Client: The target is a DUF3010 domain-containing protein from Gammaproteobacteria: MKICAVELRSNEAVICLLTKSNGLFDLPECRAQKFIMQDSMDNEQMRNFQQTFKKLLDDYQIDRVVIRTRETRGKFAGSAIGFKLEAAIQLIDGVEVDFITSQEIKQKLKRNPLAIEFRATGLRQFQEAAFMTGYAYLGK

The starting nanobody, numbered sequentially, is: QVQLVESGGGLVQAGGSLRLSCAASGSISSNSARGWYRQAPGKQRELVAAIDSNGLRFYADSVKGRFTLSRDNAKNTVYLQMNSLKPEDTAVYYCNVRGAGSYWGQGTQVTVSS

A model of the two together, with the target as the first chain:
């Protein structure tokens, strides 16, 4: 299974590609690290985001997108732009999208700690949440 | 308290094989992850291979297809089978346990001559 894990924050979709097959975990090389929305009120920019995201999924033969959920209310609610990007991803034809909560991620990583230090992944620091999302999703 | 003892290092010619062992003494939680790191002189310590408590394995790109990590839970031991060794594999190899705590062995030297 090859997944694209996504953390939506501010005006960005931060991504991390992960694979799991026959008990092997791997991080496929990927030049794309995040997608930035400049103006979510611009219909063409929203379409371009969706089309660019779809092209990534196709180019890397992604089986599933996994999105870390965010609160809709309160002090720590996710950004409105982030929810618009989430919806754009969900509406991509032919893609399966799953959600995983921060609580589920925390519980899974507590029961099954990451075997490697994050810095050993070679990922950028801002990708850590997307990576943990994908790692937790692929685990039991 | 957990103590880790690495063994199986030594001198080998390029193309050869070695099998490293890491035996743990004391109690290890079933939720613990196990790994191998290495450090060559003048270089930073790098991950070689790791296995989480569910058996999910990771390998550094430099060792994929050559090294195989396995675990024997009955013996509290992990093994690193190292095949097709290259001079650049020369390093001190450390095993590690991660989970309720982080524990390191004292290391075993692997030297690959050309």
């Amino acid at each position: 299974m090859k997944i694209c894990a996504v953390e939506l924050r501010s005006n960005e979709a931060v991504i991390c590609l992960l694979t799991k097959s026959n008990g092997l975990f791997d991080l496929p090389e990927c030049r794309a690290q995040k997608f930035i929305m400049q103006d979510s009120m611009d219909n063409e920019q929203m379409r371009n985001f969706q089309q660019t995201f779809k092209k990534l999924l196709d180019d890397y033969q992604i089986d599933r997108v996994v999105i870390r959920t965010r609160e809709t209310r309160g002090k720590f609610a996710g950004s409105a732009i982030g929810f618009k990007l989430e919806a754009a991803i969900q509406l991509i034809d032919g893609v399966e999208v799953d959600f995983i909560t921060s609580q589920e991620i925390k519980q899974k990583l507590k029961r099954n700690p990451l075997a490697i230090e994050f810095r050993a992944t070679g990922l950028r620091q801002f990708q850590e949440a997307a990576f943990m999302t994908g790692y937790a999703y692929l685990g039991k | 308290q957990v103590q880790l003892v690495e063994s199986g290092g030594g001198l080998v010619q390029a193309g050869g094989s070695l099998r490293l062992s890491c035996a743990a003494s004391g109690s290890i939680s079933s939720n613990s992850a196990r790994g191998w790191y290495r450090q060559a002189p003048g270089k930073q310590r790098e991950l070689v291979a790791a296995i989480d408590s569910n058996g999910l394995r990771f390998y550094a790109d430099s060792v994929k297809g050559r090294f195989t990590l396995s675990r024997d839970n009955a013996k509290n031991t992990v093994y690193l089978q190292m095949n097709s060794l290259k001079p650049e594999d020369t390093a001190v190899y450390y095993c590690n346990v991660r989970g309720a705590g982080s524990y390191w062995g004292q290391g075993t030297q692997v030297t690959v001559s050309s």

Consultant: All structures and binding effects here are computed rather than measured, and may be mistaken.

Client: The binder's Ser53, in CDR2, hydrogen-bonds to target Asn112. Is S53L predicted to gain affinity?

Consultant: No, predicted affinity falls sharply, and the mutant has no reliable docking position. Leucine lacks the hydroxyl and adds bulk, which probably suits this polar loop poorly. The starting design remains our template.

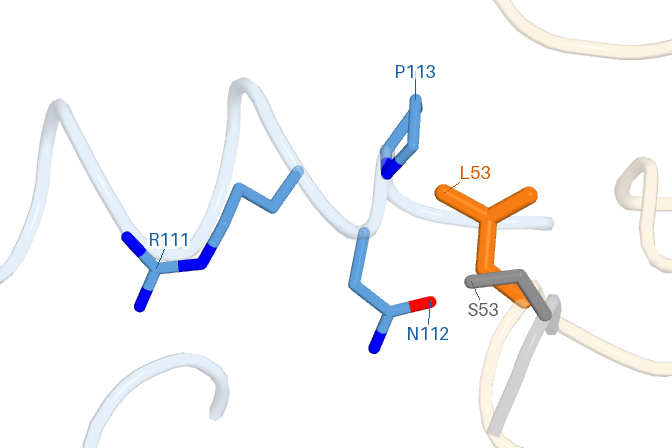
S53L beside target Arg111, Asn112 and Pro113, with the old side chain gray, the new one orange and target residues blue. Throughout, dashed lines are the polar contacts of just the one model drawn; the text counts only contacts that most of the models share.

Client: Leu56, in CDR2, rests against target Lys20, Gly23, Leu24 and Phe25. Is L56V an improvement or a regression?

Consultant: Neither; it is predicted to perform on par, so the template stays. Valine still reaches Lys20 and Phe25, suggesting that the other contacts are dispensable.

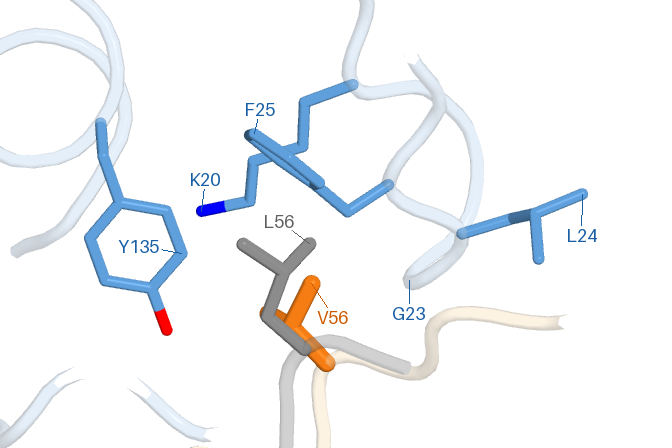
L56V with target Lys20, Gly23, Leu24 and Phe25.

Client: In CDR2, Ala50 touches target Ala115, while Ser53 bonds to target Asn112. Would A50V with S53A be worth keeping?

Consultant: No, modelled binding declines steeply, and the placement becomes uncertain. Alanine adds no bulk at 53 but, like leucine, lacks the hydroxyl. Valine could also crowd Ala115, so either change may be responsible.

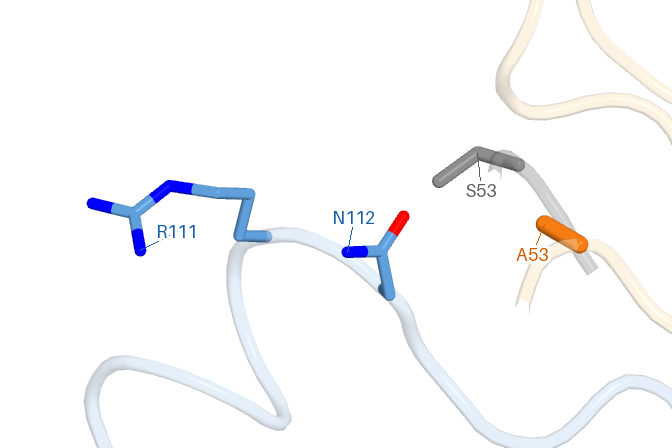
S53A with target Arg111 and Asn112.

Client: Ala33, in CDR1, also touches target Ala115, and Asp52, in CDR2, hydrogen-bonds to target Asn112 and Tyr135. Verdict on A33I with D52T?

Consultant: Strongly detrimental in the prediction, with no dependable complex. Isoleucine may not fit where a methyl group sat, and threonine may be unable to bridge both of aspartate's partners. The effects can't be separated.

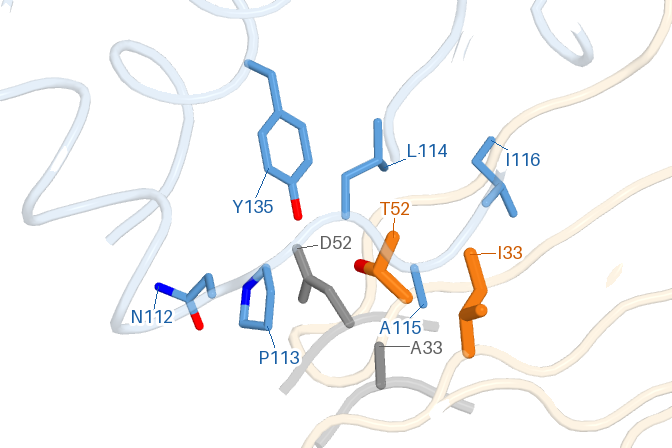
A33I and D52T with target Asn112, Ala115 and Tyr135.

Client: Phe58, in CDR2, nestles against target Phe25, Leu27 and Ile116. Should F58N raise affinity?

Consultant: No, computed affinity drops greatly, and the binder finds no convincing position. A small polar amide is probably a poor substitute for a ring covering this hydrophobic patch.

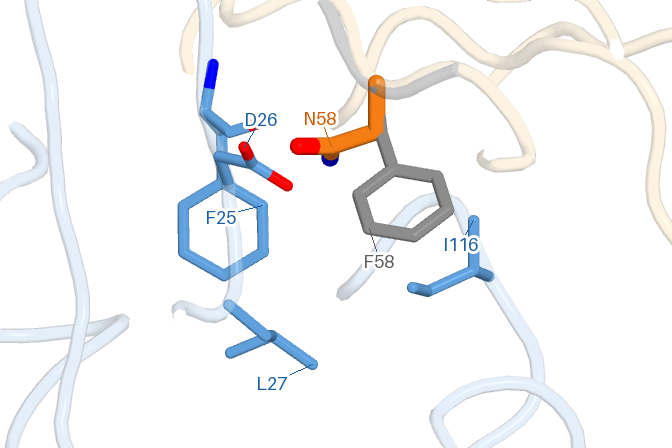
F58N with target Phe25, Leu27 and Ile116.

Client: Ala33 meets target Ala115, and Leu56 lies along target Lys20 and Gly23 through Phe25. Does A33V with L56I improve on the template or regress?

Consultant: It is a large predicted regression, with the docking unresolved. Since valine was tolerated at 56, I suspect crowding at 33, though neither change is tested alone.

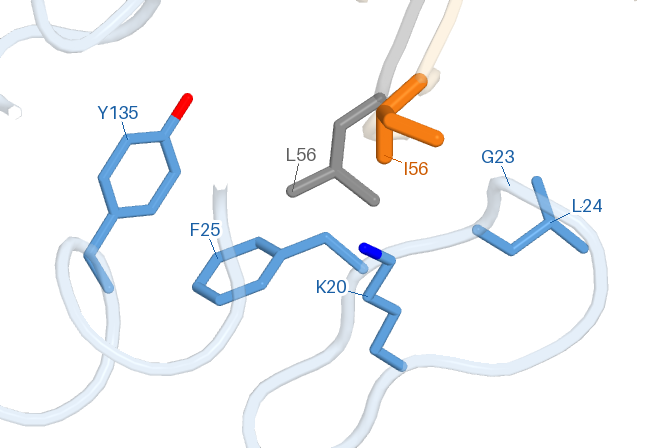
L56I with target Lys20, Gly23, Leu24 and Phe25.

Client: Asn31, in CDR1, only grazes target Arg111 and Pro113, while Leu56 contacts the target's Lys20 and Phe25 region. Would N31W with L56D be worth adopting?

Consultant: No, binding is expected to weaken greatly, and no trustworthy arrangement emerges. Tryptophan may be too large beside that loop, or a charge at 56 may be costly against Phe25.

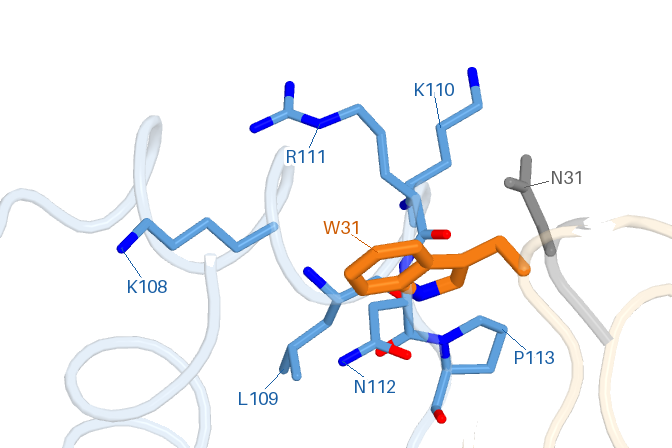
N31W with target Lys110, Arg111 and Pro113.

Client: Tyr59, in CDR2, leans on target Leu24. What's the verdict on Y59V?

Consultant: Very detrimental, as modelled, leaving the binding position in doubt. Valine is hydrophobic but short, so the ring's reach and flat face probably matter for covering Leu24.

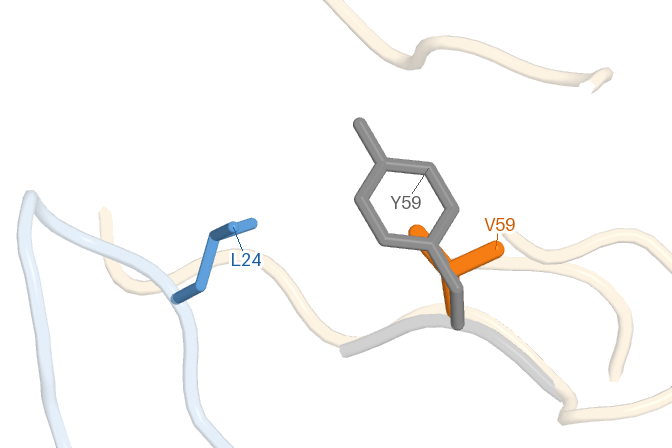
Y59V with target Leu24.

Client: Asn54, in CDR2, touches target Lys140, and Phe58 covers target Phe25, Leu27 and Ile116. Does N54S with F58P gain affinity?

Consultant: No, predicted affinity is far lower, without a settled binding mode. Proline removes the ring and a backbone NH, possibly distorting CDR2. That echoes F58N, although serine's share is unknown.

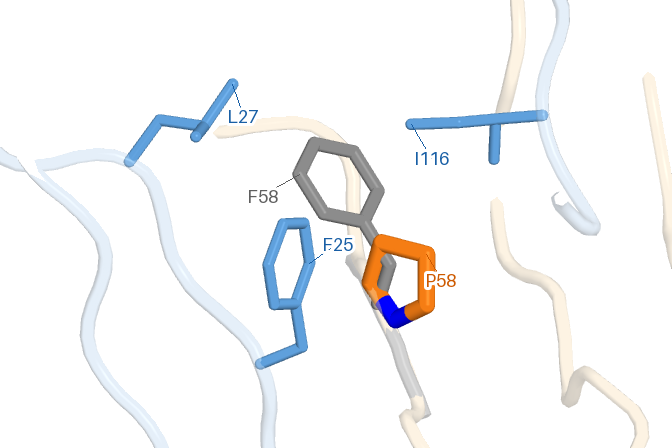
F58P with target Phe25, Leu27 and Ile116.

Client: Asp52 bridges target Asn112 and Tyr135, and Tyr59 contacts target Leu24. Is D52R with Y59S a step forward or back?

Consultant: A long step back in predicted binding, with no credible placement. Arginine replaces a compact acceptor with a long, positive donor, and serine gives up the ring at 59. Either could suffice.

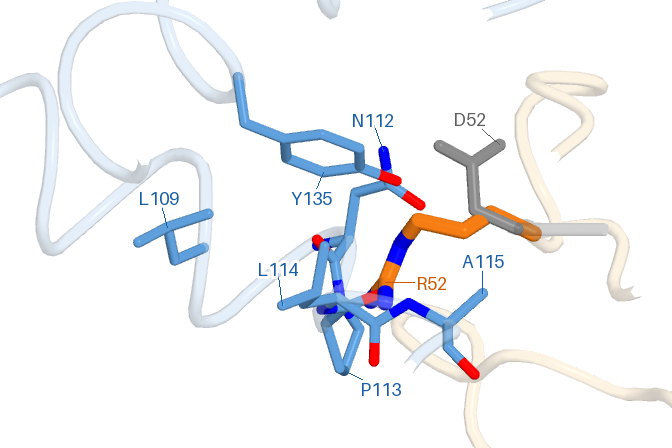
D52R with target Asn112, Ala115 and Tyr135.

Client: Asn54 contacts target Lys140, and Leu56 contacts target Lys20, Gly23, Leu24 and Phe25. Would N54E with L56N be worth keeping?

Consultant: Yes, predicted binding improves, and this mutant becomes the template. Glu54 hydrogen-bonds to target Asn112 and the backbone of Lys140. Asn56 bonds to Lys20 while still touching Phe25. The binder's Phe58 also gains target Ala115 and Tyr135, though framework Arg45 loses its salt bridge to target Glu117. The added polar bonds plausibly suit this lysine-flanked area, but the credit belongs to the pair.

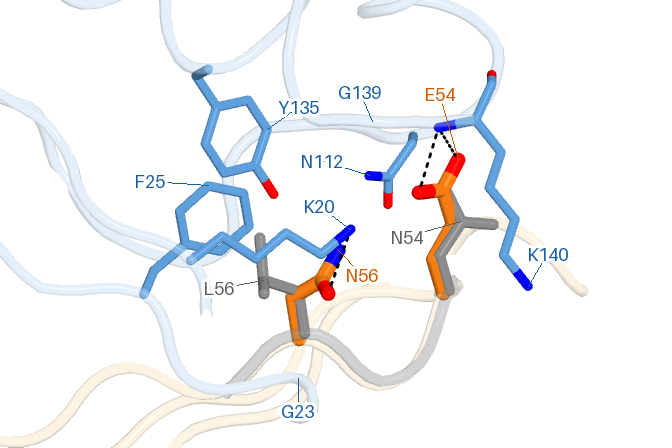
N54E and L56N with target Lys20, Phe25, Asn112 and Lys140.

Client: Arg57, in CDR2, bonds to the backbone of target Asn22 and pairs its own backbone with target Gly23 and Phe25. Tyr59 touches target Leu24. Verdict on R57F with Y59F?

Consultant: Beneficial in the prediction, so both enter the template. Phe57 gives up Asn22 but keeps the backbone pairing, and Phe59 still covers Leu24. Elsewhere, the binder's Tyr37 gains target Glu117 and Asn56 gains Gly23. Its Asn31 loses contacts with target Lys110 and Pro113, and Ser53 loses a bond to Asn112. The arginine side chain and tyrosine hydroxyl seem expendable, though the contacts don't clearly explain the gain.

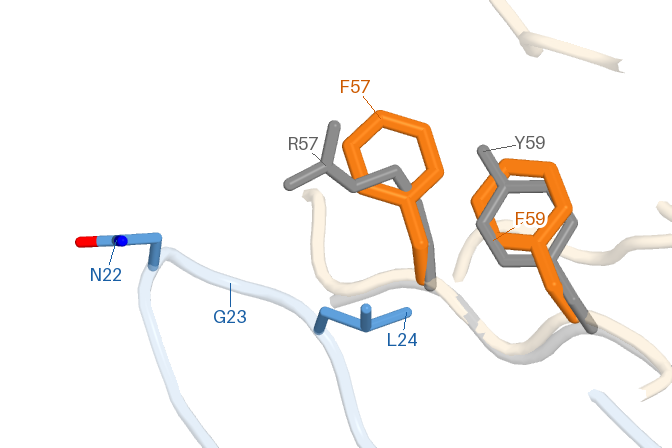
R57F and Y59F with target Asn22, Gly23 and Leu24.

Client: Arg34, in CDR1, has no lasting contact with the target. Is R34M expected to increase affinity?

Consultant: Yes, predicted affinity improves, and Met34 joins the template. It makes no steady target contact either, but the binder's Asn31 regains target Pro113 and its bond to the Lys110 backbone, while Ser53 bonds to the backbone of target Arg111. This position usually points into a nanobody's core, so methionine may support the loops better than a charged residue.

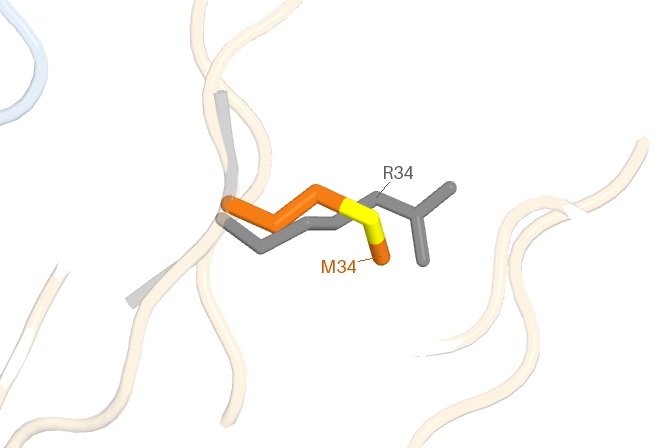
R34M, with no target residue near enough to draw.

Client: Asp52 bonds to target Asn112 and Tyr135. Asn56 bonds to target Lys20 and touches Gly23 and Phe25. Is D52E with N56L an improvement or a regression?

Consultant: A severe predicted regression, with no well-defined complex. Leucine was compatible with docking earlier, so suspicion falls on glutamate, which keeps the charge but may overshoot its partners. Losing the Lys20 bond could contribute too.

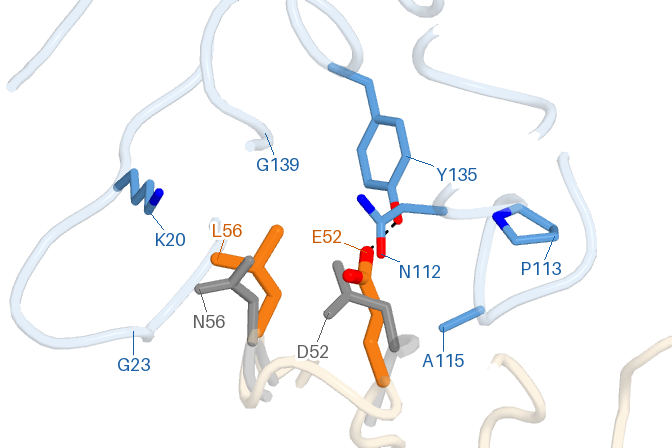
D52E and N56L with target Lys20, Asn112 and Tyr135.

Client: Ile51, in CDR2, just brushes target Ala115. Phe58 now sits among target Phe25, Leu114, Ala115, Ile116, Phe131 and Tyr135. Would I51W with F58R be worth retaining?

Consultant: No, computed binding deteriorates badly, and the docking is unreliable. Arginine would put a charge in a hydrophobic pocket, and tryptophan may disturb the binder's own packing.

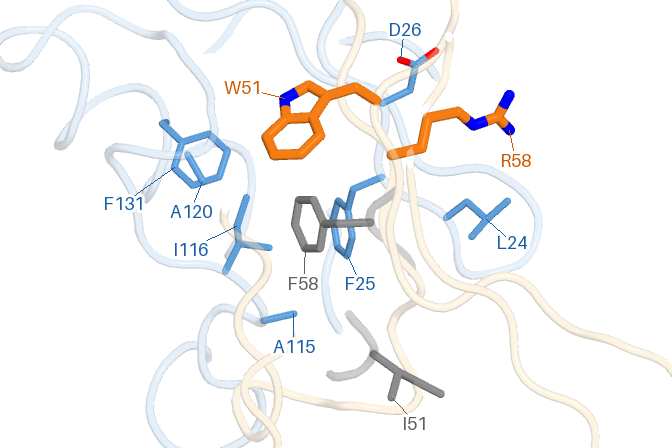
I51W and F58R with target Phe25, Ala115, Ile116 and Phe131.

Client: Phe58 fills that pocket, while Arg98, in CDR3, bonds to the backbone of target Leu114 and lies along Ala115, Ile116 and Glu117. Verdict on F58Y with R98K?

Consultant: Highly detrimental by prediction. The mutant still docks, but Tyr58 keeps only Phe25 and Ile116, and Lys98 loses Ile116 and the Leu114 bond. The binder's Leu47 also loses target Ala120. The hydroxyl may keep the ring from seating, and lysine may not reproduce arginine's bonding geometry. Neither change is isolated.

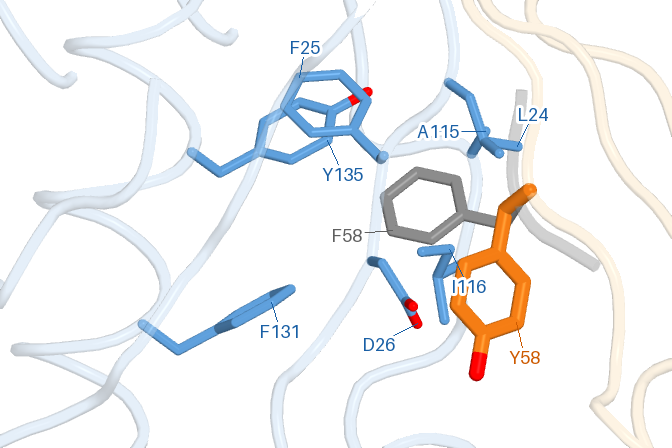
F58Y with target Phe25, Ile116, Phe131 and Tyr135.

Client: Asp52 links target Asn112 and Tyr135. Is D52Y a gain-of-affinity change?

Consultant: No, predicted affinity is much reduced, with no secure placement. This change stands alone, so it directly implicates position 52. Together with the threonine, arginine and glutamate mutants, it suggests that the site needs aspartate's particular length and bonding geometry.

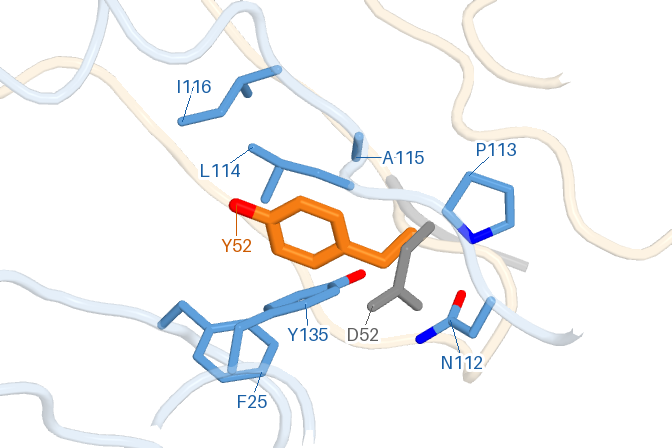
D52Y with target Asn112, Ala115 and Tyr135.

Client: Which design comes out best overall?

Consultant: The one carrying R34M, N54E, L56N, R57F and Y59F. It is predicted to bind far better than the start, with a confidently modelled interface: QVQLVESGGGLVQAGGSLRLSCAASGSISSNSAMGWYRQAPGKQRELVAAIDSEGNFFFADSVKGRFTLSRDNAKNTVYLQMNSLKPEDTAVYYCNVRGAGSYWGQGTQVTVSS

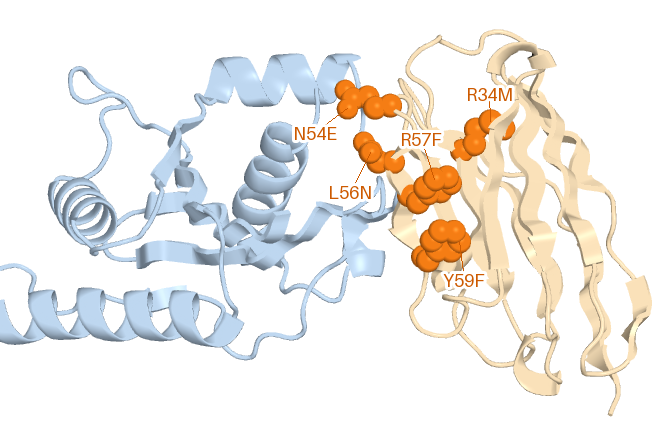
The final complex, with the target pale blue, the binder pale orange and side chains that differ from the start as orange spheres.

Client: What does this target want from a binder?

Consultant: The predictions favor an interface centered on CDR2. Phe58 fills the hydrophobic pocket around target Phe25, Ile116 and Phe131. Asp52 bridges target Asn112 and Tyr135, with a small hydroxyl-bearing Ser53 alongside. Position 57 pairs its backbone with the target's Gly23 to Phe25 stretch, and 59 wants an aromatic ring against target Leu24.

Around that core, they favor Glu54 and Asn56 together, facing target Lys140 and Lys20, and methionine at 34, apparently for internal support. The best design also keeps Arg98 on the target's Leu114 backbone, framework Leu47 against target Ile116 and Ala120, and Lys64 paired with target Asp26.

Avoid replacing Asp52, Ser53 or Phe58, or removing the ring at 59. Keeping alanine at 33 and 50 beside target Ala115, and arginine at 98, also looks prudent, though that evidence comes only from paired changes.